The starting design was a nanobody, a single antibody domain of 120 residues, set against the manganese transport regulator from Bacillota, a protein that in bacteria helps control manganese uptake. It was modelled sitting across a patch made of two helix ends, a pair of strands and the loops between them. Every pose and outcome below came from a structure prediction model, not from an experiment, and may not reflect real binding.

Target sequence: MTTPSMEDYIEQIYLLIEQKGYARVSDIADSLNVHPSSVTKMVQKLDKDAYLIYEKYRGLILTPQGKKMGKKLVERHALLERFLLNLGVDKDQAIRMLKALNIT

Starting nanobody: EVQLVESGGGLVQPGGSLRLSCTTSTSLSSFNLLGWYRQAPGKQRELVASIKRDGSTYYADSMKGRFTISRDNARNTVFLEMNNLTTEDTAVYYCNAFKVDGYGIEYEYWGQGTQVTVSS

Backbone model:
């Protein structure tokens, strides 16, 4: 139920590009369960803050700063998930707990 | 091969100003993003300012109002004007260039760095 943070967007964009080679607004919206207009607003903010480049006809490209942040966030998420699983928390519950800890 | 050469670093008193220059071996318009990073002793390298091909700029919060990034396409040079310097601005400053070619391949280039020391 929480609104995705700027970090949630960067992490998801990083994962989409790693998996597919690109990140479309519609893919990000589906992934984060938000309206495409919310994605467009956040992408514009990330572009202004130099985490990505959003150019008409060229699409969405992570800058070196954006890639560094995305990689760090993915690694942090994976470490925390593994810690919870080692404590005996099942995967679905671990995902819910990690979302609650990243309230944005 | 793309080369970036920084200059303009040095020793300056607190409250002083410096202008850093970064000359590239290729046209500035070939890069999607040009910028300045810095690394203070014992700290991670951090983005200071960047400038896109269209001239729009970004500044890290701590540099706002004190630093100005600009570009001179005719001279293949990117500048960083630094004003009201404090000892916390002491660092090696690096020029950075980022581009994506027509095939989608990404390239990142760094200069050798230029030392800025702010000391009374």
């Amino acid at each position: 139920m929480t609104t995705p943070s700027m970090e949630d967007y960067i992490e998801q964009i990083y994962l989409l590009i790693e998996q597919k080679g690109y990140a479309r607004v519609s893919d990000i919206a589906d992934s984060l369960n938000v309206h495409p207009s919310s994605v467009t607003k956040m992408v514009q903010k990330l572009d202004k803050d130099a985490y990505l480049i959003y150019e008409k006809y060229r699409g969405l490209i992570l800058t070196p700063q954006g890639k560094k942040m995305g990689k760090k966030l993915v690694e942090r998420h994976a470490l925390l998930e593994r810690f919870l699983l080692n404590l005996g928390v099942d995967k679905d519950q671990a995902i819910r707990m990690l979302k609650a800890l990243n309230i944005t | 091969e793309v080369q970036l050469v920084e200059s303009g670093g040095g020793l300056v008193q607190p409250g002083g100003s410096l202008r850093l220059s970064c000359t590239t071996s290729t046209s500035l318009s070939s890069f999607n993003l040009l910028g300045w990073y810095r690394q203070a002793p014992g700290k991670q390298r951090e983005l200071v300012a960047s400038i896109k091909r269209d001239g729009s700029t970004y500044y890290a919060d701590s540099m706002k109002g004190r630093f100005t990034i600009s570009r001179d396409n005719a001279r293949n040079t990117v500048f960083l004007e630094m004003n009201n310097l404090t000892t916390e601005d002491t660092a090696v400053y690096y020029c950075n260039a980022f581009k994506v070619d027509g095939y989608g391949i990404e390239y990142e280039y760094w200069g050798q760095g230029t030392q800025v020391t702010v000391s009374s």

Residues were numbered sequentially along each chain. In the starting pose, CDR3 did much of the work. The binder's Phe98 sat in a greasy patch formed by the target's Ile53, Ile61, Thr63 and Pro64, with Val100 beside it on Ile61 and Glu108 against Pro64. Glu106 formed a salt bridge with the target's Lys67. From CDR2, Lys52 paired with Asp47 and Tyr58 lay on Asp49 and Ala50, while Arg53 sat uncomfortably near the target's Arg58, another positive charge. Leu33 in CDR1 touched Thr63, and Leu47 in the framework touched Gln65. Each step below altered the best design so far, called the parent, and a variant became the new parent only if it was predicted to bind better.

The first step made the mutation Y58R in CDR2. Next to the parent, the Y58R variant was predicted to bind the target worse, so the parent stayed. Tyr58 had rested on the target's Asp49 and Ala50; the model could not place Arg58 with any confidence. A positive charge near Asp49 might sound attractive, but the loss of the aromatic ring that covered this spot probably cost more.

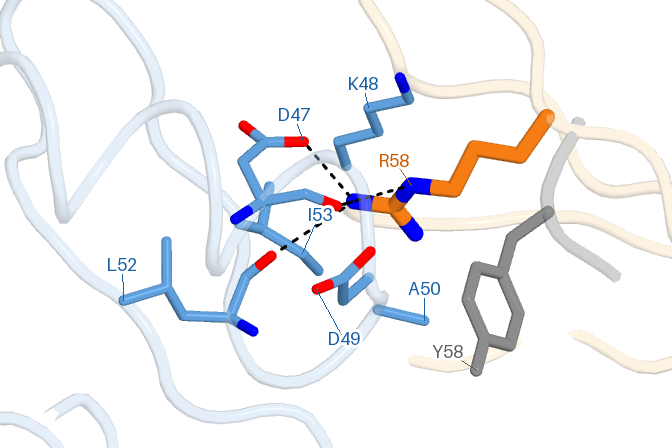
Close-up of Y58R, with the old side chain in gray, the new one in orange and target residues, including Asp49 and Ala50, in blue. Dashes in these pictures mark polar contacts in a single prediction; only those that persist from model to model count as bonds in the text.

The next step joined two CDR3 mutations, F98G/V100P. Grafting F98G/V100P onto the parent was predicted to loosen its grip on the target severely, and the parent was kept. Phe98 had filled the patch of Ile53, Ile61, Thr63 and Pro64, and Val100 had touched Ile61. Neither replacement could be placed reliably. Glycine has no side chain to fill such a patch, which likely contributed, though the pair was never split to show how much each mutation mattered.

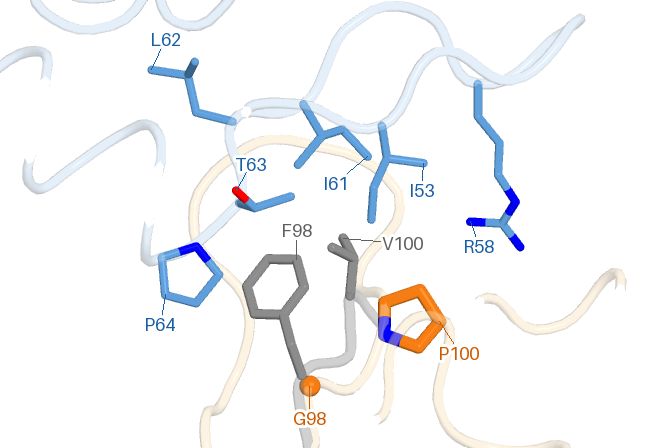
Close-up of F98G/V100P, laid onto the earlier design's pose, with target residues including Ile53, Ile61, Thr63 and Pro64.

The third step was I105R, also in CDR3. The model suggested that I105R left affinity for the target higher than before, and the variant became the new parent. Neither the old isoleucine nor the new arginine held a steady contact with the target. Elsewhere, Lys52 gained a contact with Ile53, while Leu47 lost Gln65 and Phe98 lost Ile53. These small shifts do not explain the gain.

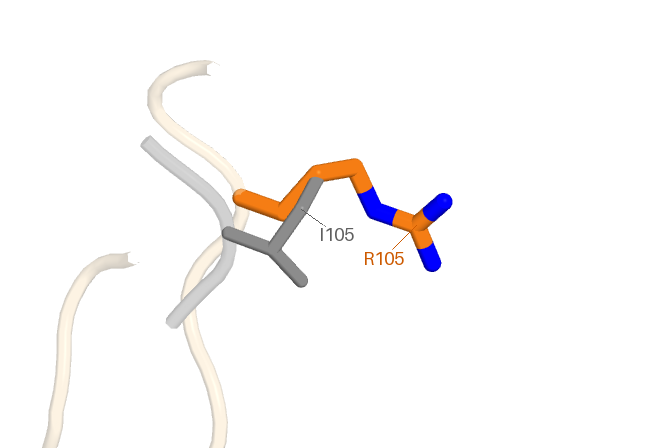
Close-up of I105R, where no target residue lies close enough to be drawn.

The following step was E106A, next door in CDR3. Next to the parent, the E106A variant was predicted to bind the target far worse, so the mutation was dropped. Glu106 had held a salt bridge with the target's Lys67, and the model found no dependable position for Ala106. Alanine is short and uncharged, so it could not replace that contact, which probably accounts for much of the drop.

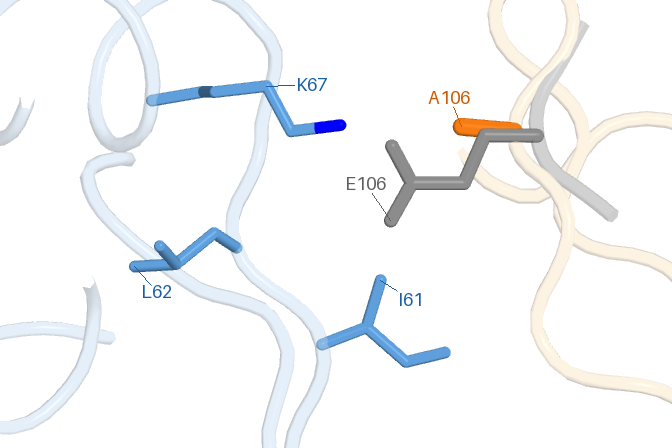
Close-up of E106A, laid onto the earlier design's pose, with the target's Ile61, Leu62 and Lys67.

Then came K52H in CDR2. Grafting K52H onto the parent was predicted to loosen its grip on the target by a large margin, and the parent stood. Lys52 had paired with the target's Asp47 and also touched Ile53. His52 could not be placed confidently. Histidine is shorter than lysine and often uncharged, so it was likely a poor partner for Asp47.

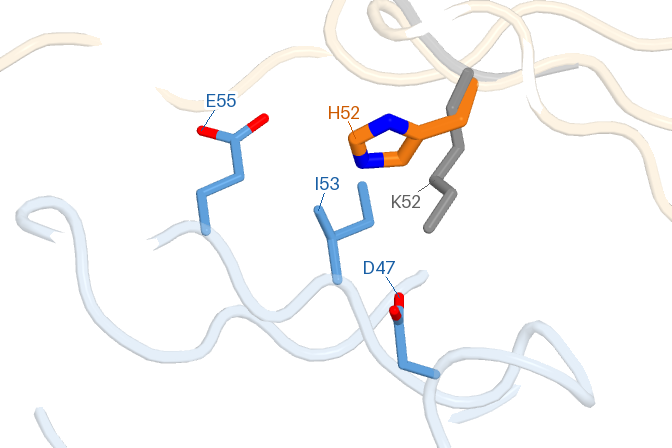
Close-up of K52H, laid onto the earlier design's pose, with the target's Asp47, Ile53 and Glu55.

The next step combined Y58E in CDR2 with F98M and E108V in CDR3. The model suggested that Y58E/F98M/E108V left affinity for the target far lower than before, and none of the three was carried forward. The parent's Tyr58 had covered Asp49 and Ala50, Phe98 had touched Ile61 and Pro64, and Glu108 had also touched Pro64. All three new side chains lacked a trustworthy placement. Glutamate put a negative charge where the target offers Asp49, a plausible source of repulsion, but the blame cannot be divided among the mutations.

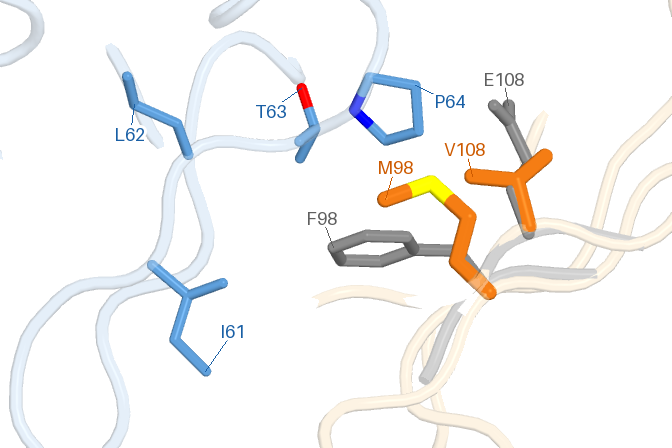
Close-up of F98M and E108V, laid onto the earlier design's pose, with the target's Ile61, Leu62, Thr63 and Pro64.

F98R followed, a single mutation in CDR3. Next to the parent, the F98R variant was predicted to bind the target far worse, and the parent was retained. Phe98 had lain against Ile61 and Pro64, whereas Arg98 had no reliable position. Because this mutation stood alone, the loss can be assigned to position 98: a charged side chain was probably a poor match for such a greasy surface.

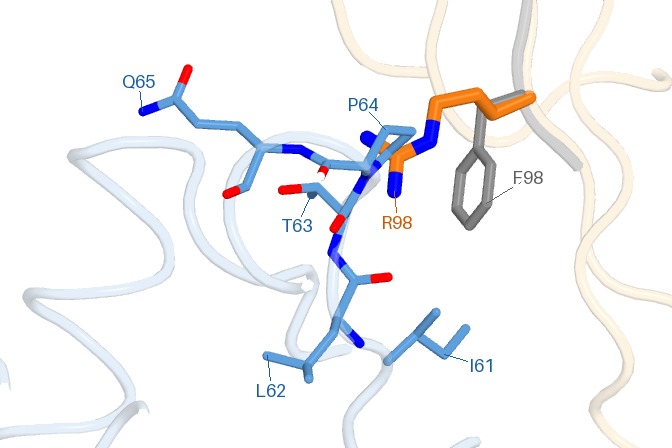
Close-up of F98R, laid onto the earlier design's pose, with target residues including Ile61 and Pro64.

The next step paired two CDR2 mutations, S50T/Y58H. Grafting S50T/Y58H onto the parent was predicted to loosen its grip on the target, and the parent remained. Residue 50 grazed the target's Ala50 both before and after, and His58 kept Tyr58's contacts with Asp49 and Ala50. Phe98 meanwhile traded Ile61 for Ile53, and Lys52 let go of Ile53. Histidine's smaller ring may have covered the site less well, though the two mutations were not separated.

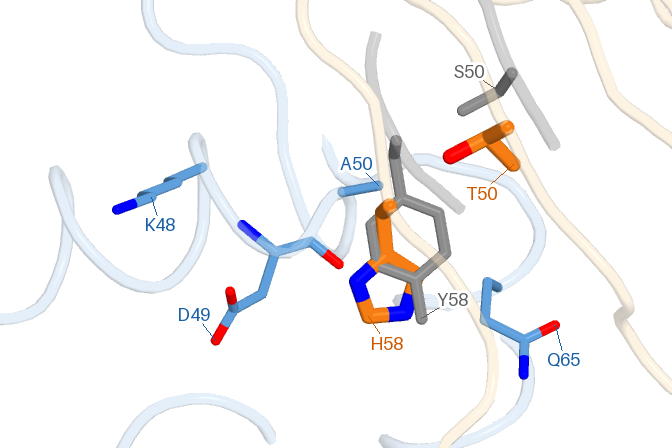
Close-up of S50T/Y58H, with the target's Lys48, Asp49, Ala50 and Gln65.

K52R in CDR2 was then joined to F98L in CDR3. The model suggested that K52R/F98L left affinity for the target much lower than before, so the parent did not change. Arg52 kept the salt bridge with Asp47 but lost the contact with Ile53. Leu98 touched Ile53, Thr63 and Pro64, and other binder residues gained contacts too: Asn32 with Glu55, Leu33 with Ile53 and Tyr37 with Pro64. The contact list therefore does not explain so large a drop. Leucine's lack of an aromatic ring is one possible factor.

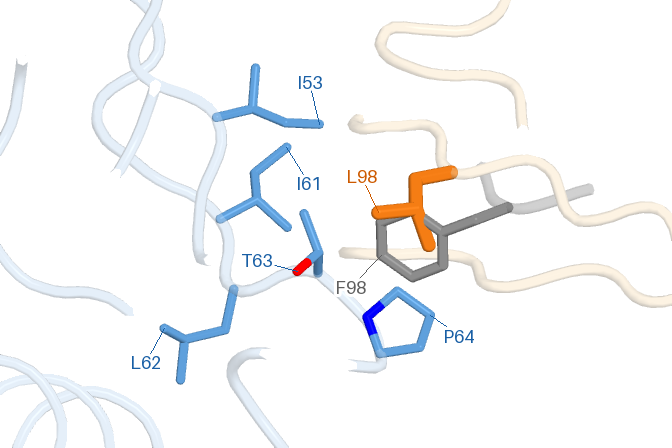
Close-up of F98L, with the target's Ile53, Ile61, Leu62, Thr63 and Pro64.

Another step brought together Y58W in CDR2 and E106R in CDR3. Next to the parent, the Y58W/E106R variant was predicted to bind the target better, and it became the new parent. Trp58 kept the contacts with Asp49 and Ala50, and its side chain added a hydrogen bond to the backbone of Asp49. Arg106 gave up the salt bridge with Lys67 and sat near that like charge, but it lay along Lys67 and its side chain hydrogen-bonded to the backbone of Leu62 and Thr63. These new polar contacts may have outweighed the lost charge pair. Which mutation helped more is unknown.

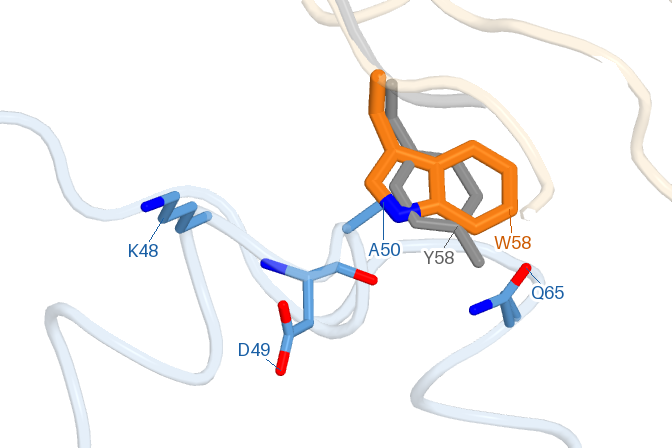
Close-up of Y58W, with the target's Lys48, Asp49, Ala50 and Gln65.

The next step made L33M in CDR1 and F98L in CDR3. Grafting L33M/F98L onto the parent was predicted to loosen its grip on the target greatly, and both were set aside. Met33 kept Leu33's contacts with Ile53 and Thr63. Leu98 held Ile61 and gained Ile53 but lost Thr63 and Pro64. New contacts appeared from Tyr37 to Pro64, Gln44 to Lys68 and Arg106 to Ile61. As the gains roughly matched the losses, the contacts again leave the size of the drop unexplained.

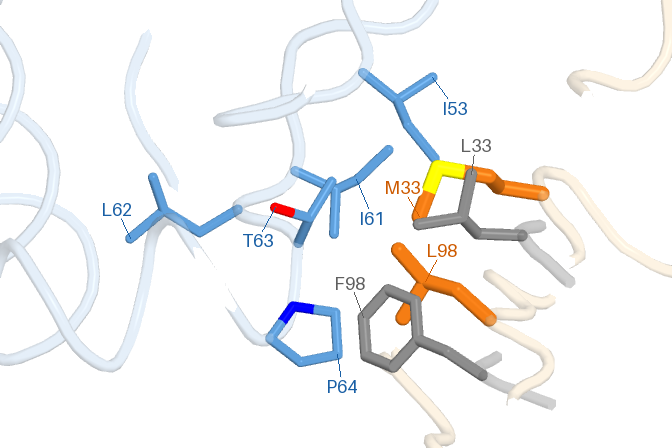
Close-up of L33M/F98L, with the target's Ile53, Ile61, Leu62, Thr63 and Pro64.

Two CDR3 mutations came next, F98Y/E108I. The model suggested that F98Y/E108I left affinity for the target far lower than before, and the parent held its place. Phe98 had covered Ile61, Thr63 and Pro64, with Glu108 also on Pro64; neither new side chain could be placed with confidence. Tyrosine keeps the ring but adds a polar hydroxyl, which may have suited this greasy patch poorly. E108I could equally have been responsible.

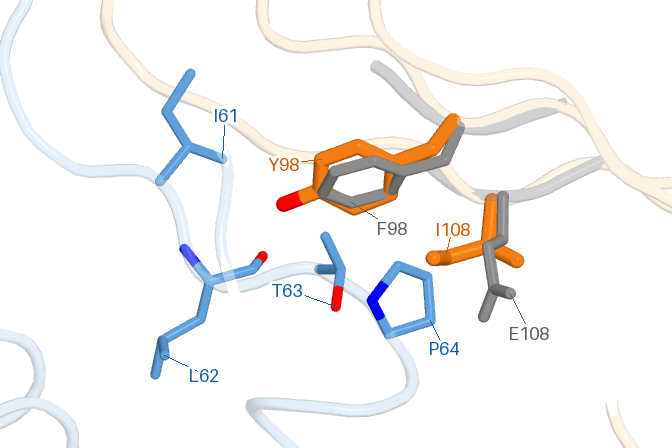
Close-up of F98Y/E108I, laid onto the earlier design's pose, with the target's Ile61, Leu62, Thr63 and Pro64.

The next step joined N32E in CDR1 to K52Y and R53H in CDR2. Next to the parent, the N32E/K52Y/R53H variant was predicted to bind the target far worse, so all three were discarded. Asn32 had only brushed Ile53, Glu55 and Ile61. Lys52 had paired with Asp47 and touched Ile53, and Arg53 had bridged to Glu55 while sitting near the like-charged Arg58. None of the replacements had a reliable position. Tyrosine carries no positive charge to offer Asp47, a likely part of the loss, though not one this step isolates.

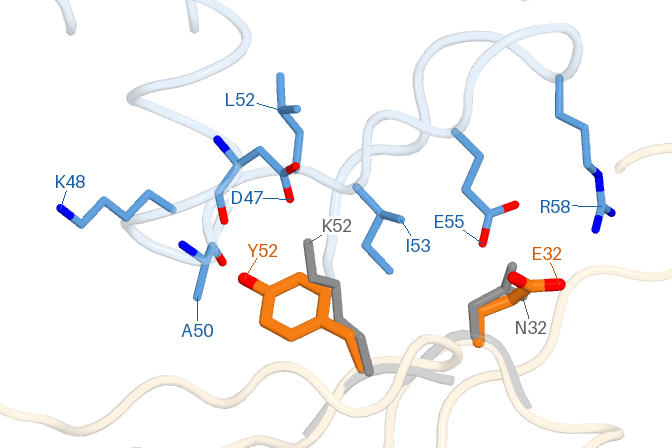
Close-up of N32E and K52Y, laid onto the earlier design's pose, with target residues including Asp47, Ile53, Glu55 and Arg58.

L33I in CDR1 was then combined with K52A in CDR2. Grafting L33I/K52A onto the parent was predicted to loosen its grip on the target heavily, and the parent continued unchanged. Leu33 had touched Ile53 and Thr63, and Lys52 had held Asp47 and touched Ile53. Both new side chains were left without a dependable placement. Alanine cannot form a salt bridge with Asp47, which probably hurt; the share due to L33I is unknown.

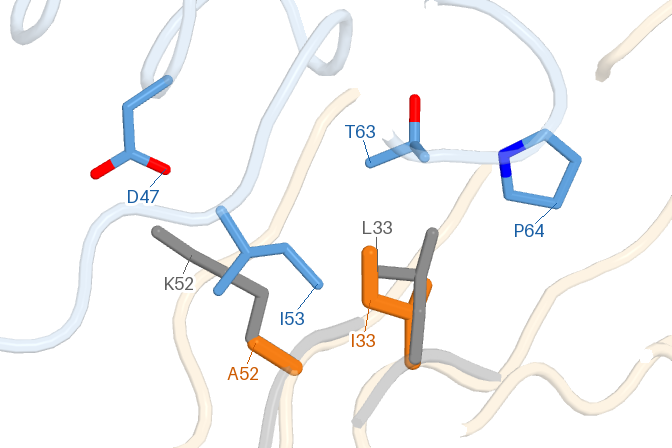
Close-up of L33I/K52A, laid onto the earlier design's pose, with the target's Asp47, Ile53, Thr63 and Pro64.

A further step mutated N32H in CDR1 along with F98I and E108I in CDR3. The model suggested that N32H/F98I/E108I left affinity for the target far lower than before, and the parent was kept. Asn32 had made only glancing contact, Phe98 had covered Ile61, Thr63 and Pro64, and Glu108 had rested on Pro64. No new side chain could be placed reliably. Isoleucine is greasy but smaller than phenylalanine and has no ring, so it may have filled the patch less well, with the other two mutations as possible contributors.

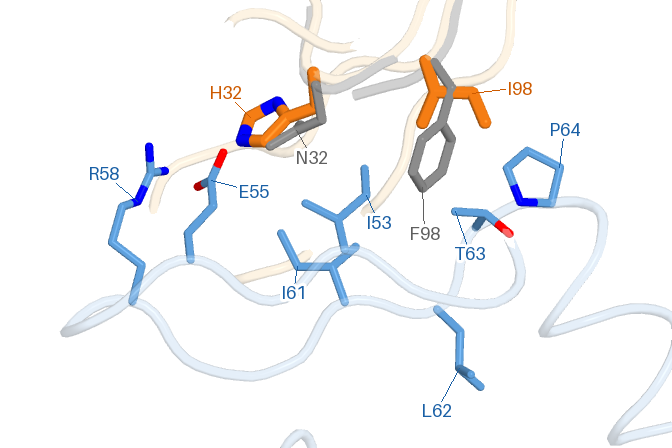
Close-up of N32H and F98I, laid onto the earlier design's pose, with target residues including Ile53, Arg58, Ile61 and Pro64.

The next step made N32D and L34M in CDR1 and G102P in CDR3. Next to the parent, the N32D/L34M/G102P variant was predicted to bind the target better, and it became the new parent. Asp32 formed a salt bridge with the target's Arg58, although it also sat near the like-charged Glu55. Positions 34 and 102 made no steady contact before or after, but the backbone of Val100 gained a hydrogen bond to Arg58. The new charge pair plausibly helped, yet the three mutations were not tested apart.

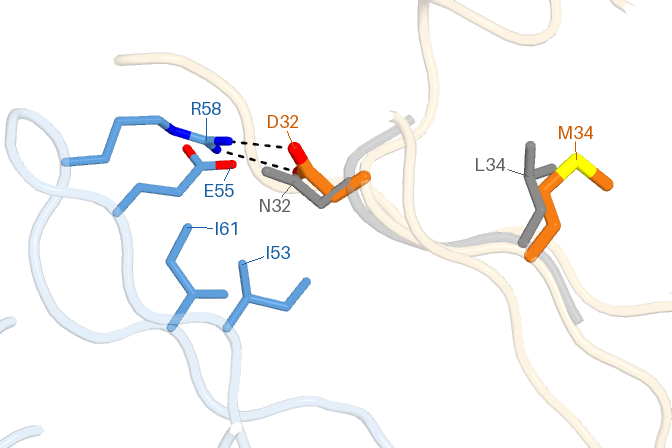
Close-up of N32D/L34M, with the target's Ile53, Glu55, Arg58 and Ile61.

The step after that combined W58H in CDR2 with G104D and R106E in CDR3. Grafting W58H/G104D/R106E onto the parent was predicted to loosen its grip on the target drastically, so the parent stayed as it was. His58 kept Trp58's listed contacts, including the hydrogen bond to the backbone of Asp49, and residue 104 touched nothing steadily in either form. Glu106 regained the salt bridge with Lys67 but lost Arg106's hydrogen bonds to the backbone of Leu62 and Thr63. That loss may have contributed, but the contacts do not settle how the damage was shared.

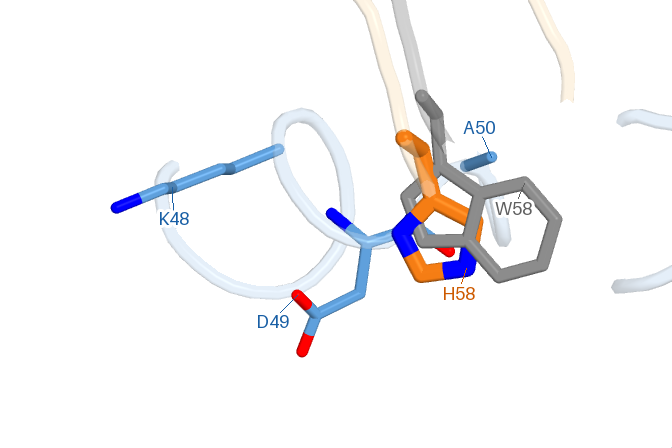
Close-up of W58H, with the target's Lys48, Asp49 and Ala50.

With that, the best design was the parent carrying N32D, L34M, Y58W, G102P, I105R and E106R. It was predicted to bind far better than the starting nanobody, with moderate confidence in its modelled interface.

Best design: EVQLVESGGGLVQPGGSLRLSCTTSTSLSSFDLMGWYRQAPGKQRELVASIKRDGSTWYADSMKGRFTISRDNARNTVFLEMNNLTTEDTAVYYCNAFKVDPYGRRYEYWGQGTQVTVSS

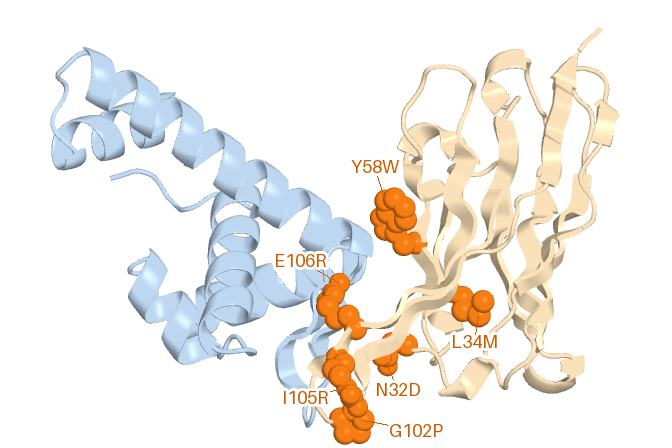
The whole final complex, with the target in pale blue, the binder in pale orange and the side chains that differ from the start shown as orange spheres.

Taken together, the predictions favor a binder that plants a phenylalanine at position 98 against the target's Ile61, Thr63 and Pro64. Every replacement tried there fared far worse. Only arginine was tested alone, so the case against a charge is the clearest, while the cases against glycine, methionine, leucine, tyrosine and isoleucine are shared with other mutations.

At position 52, the predictions favor lysine, which can pair with Asp47. Histidine alone was costly, and tyrosine and alanine also failed in company. Arginine kept the salt bridge but was tried only beside F98L, so it remains unresolved. Position 58 appears to want a broad aromatic side chain over Asp49 and Ala50. Tryptophan was in the best design, arginine alone did worse, and glutamate and histidine appeared only in losing combinations.

Position 106 seems to need a long side chain able to make polar contacts. Alanine alone was very damaging, glutamate served the early parents through Lys67, and arginine, reaching the backbone of Leu62 and Thr63, was part of a better design. At position 32, aspartate facing Arg58 looks promising, but glutamate failed in a different combination, so negative charge by itself is no guarantee.

Leu33, Val100 and Glu108 are best left alone for now, since their replacements failed only alongside other changes. The gain from I105R shows that a position without steady contacts can still matter in the model, for reasons the contacts do not reveal. The things to avoid most firmly are a charge at position 98, the loss of lysine's charge at position 52 and a side chain at position 106 too short to reach the target.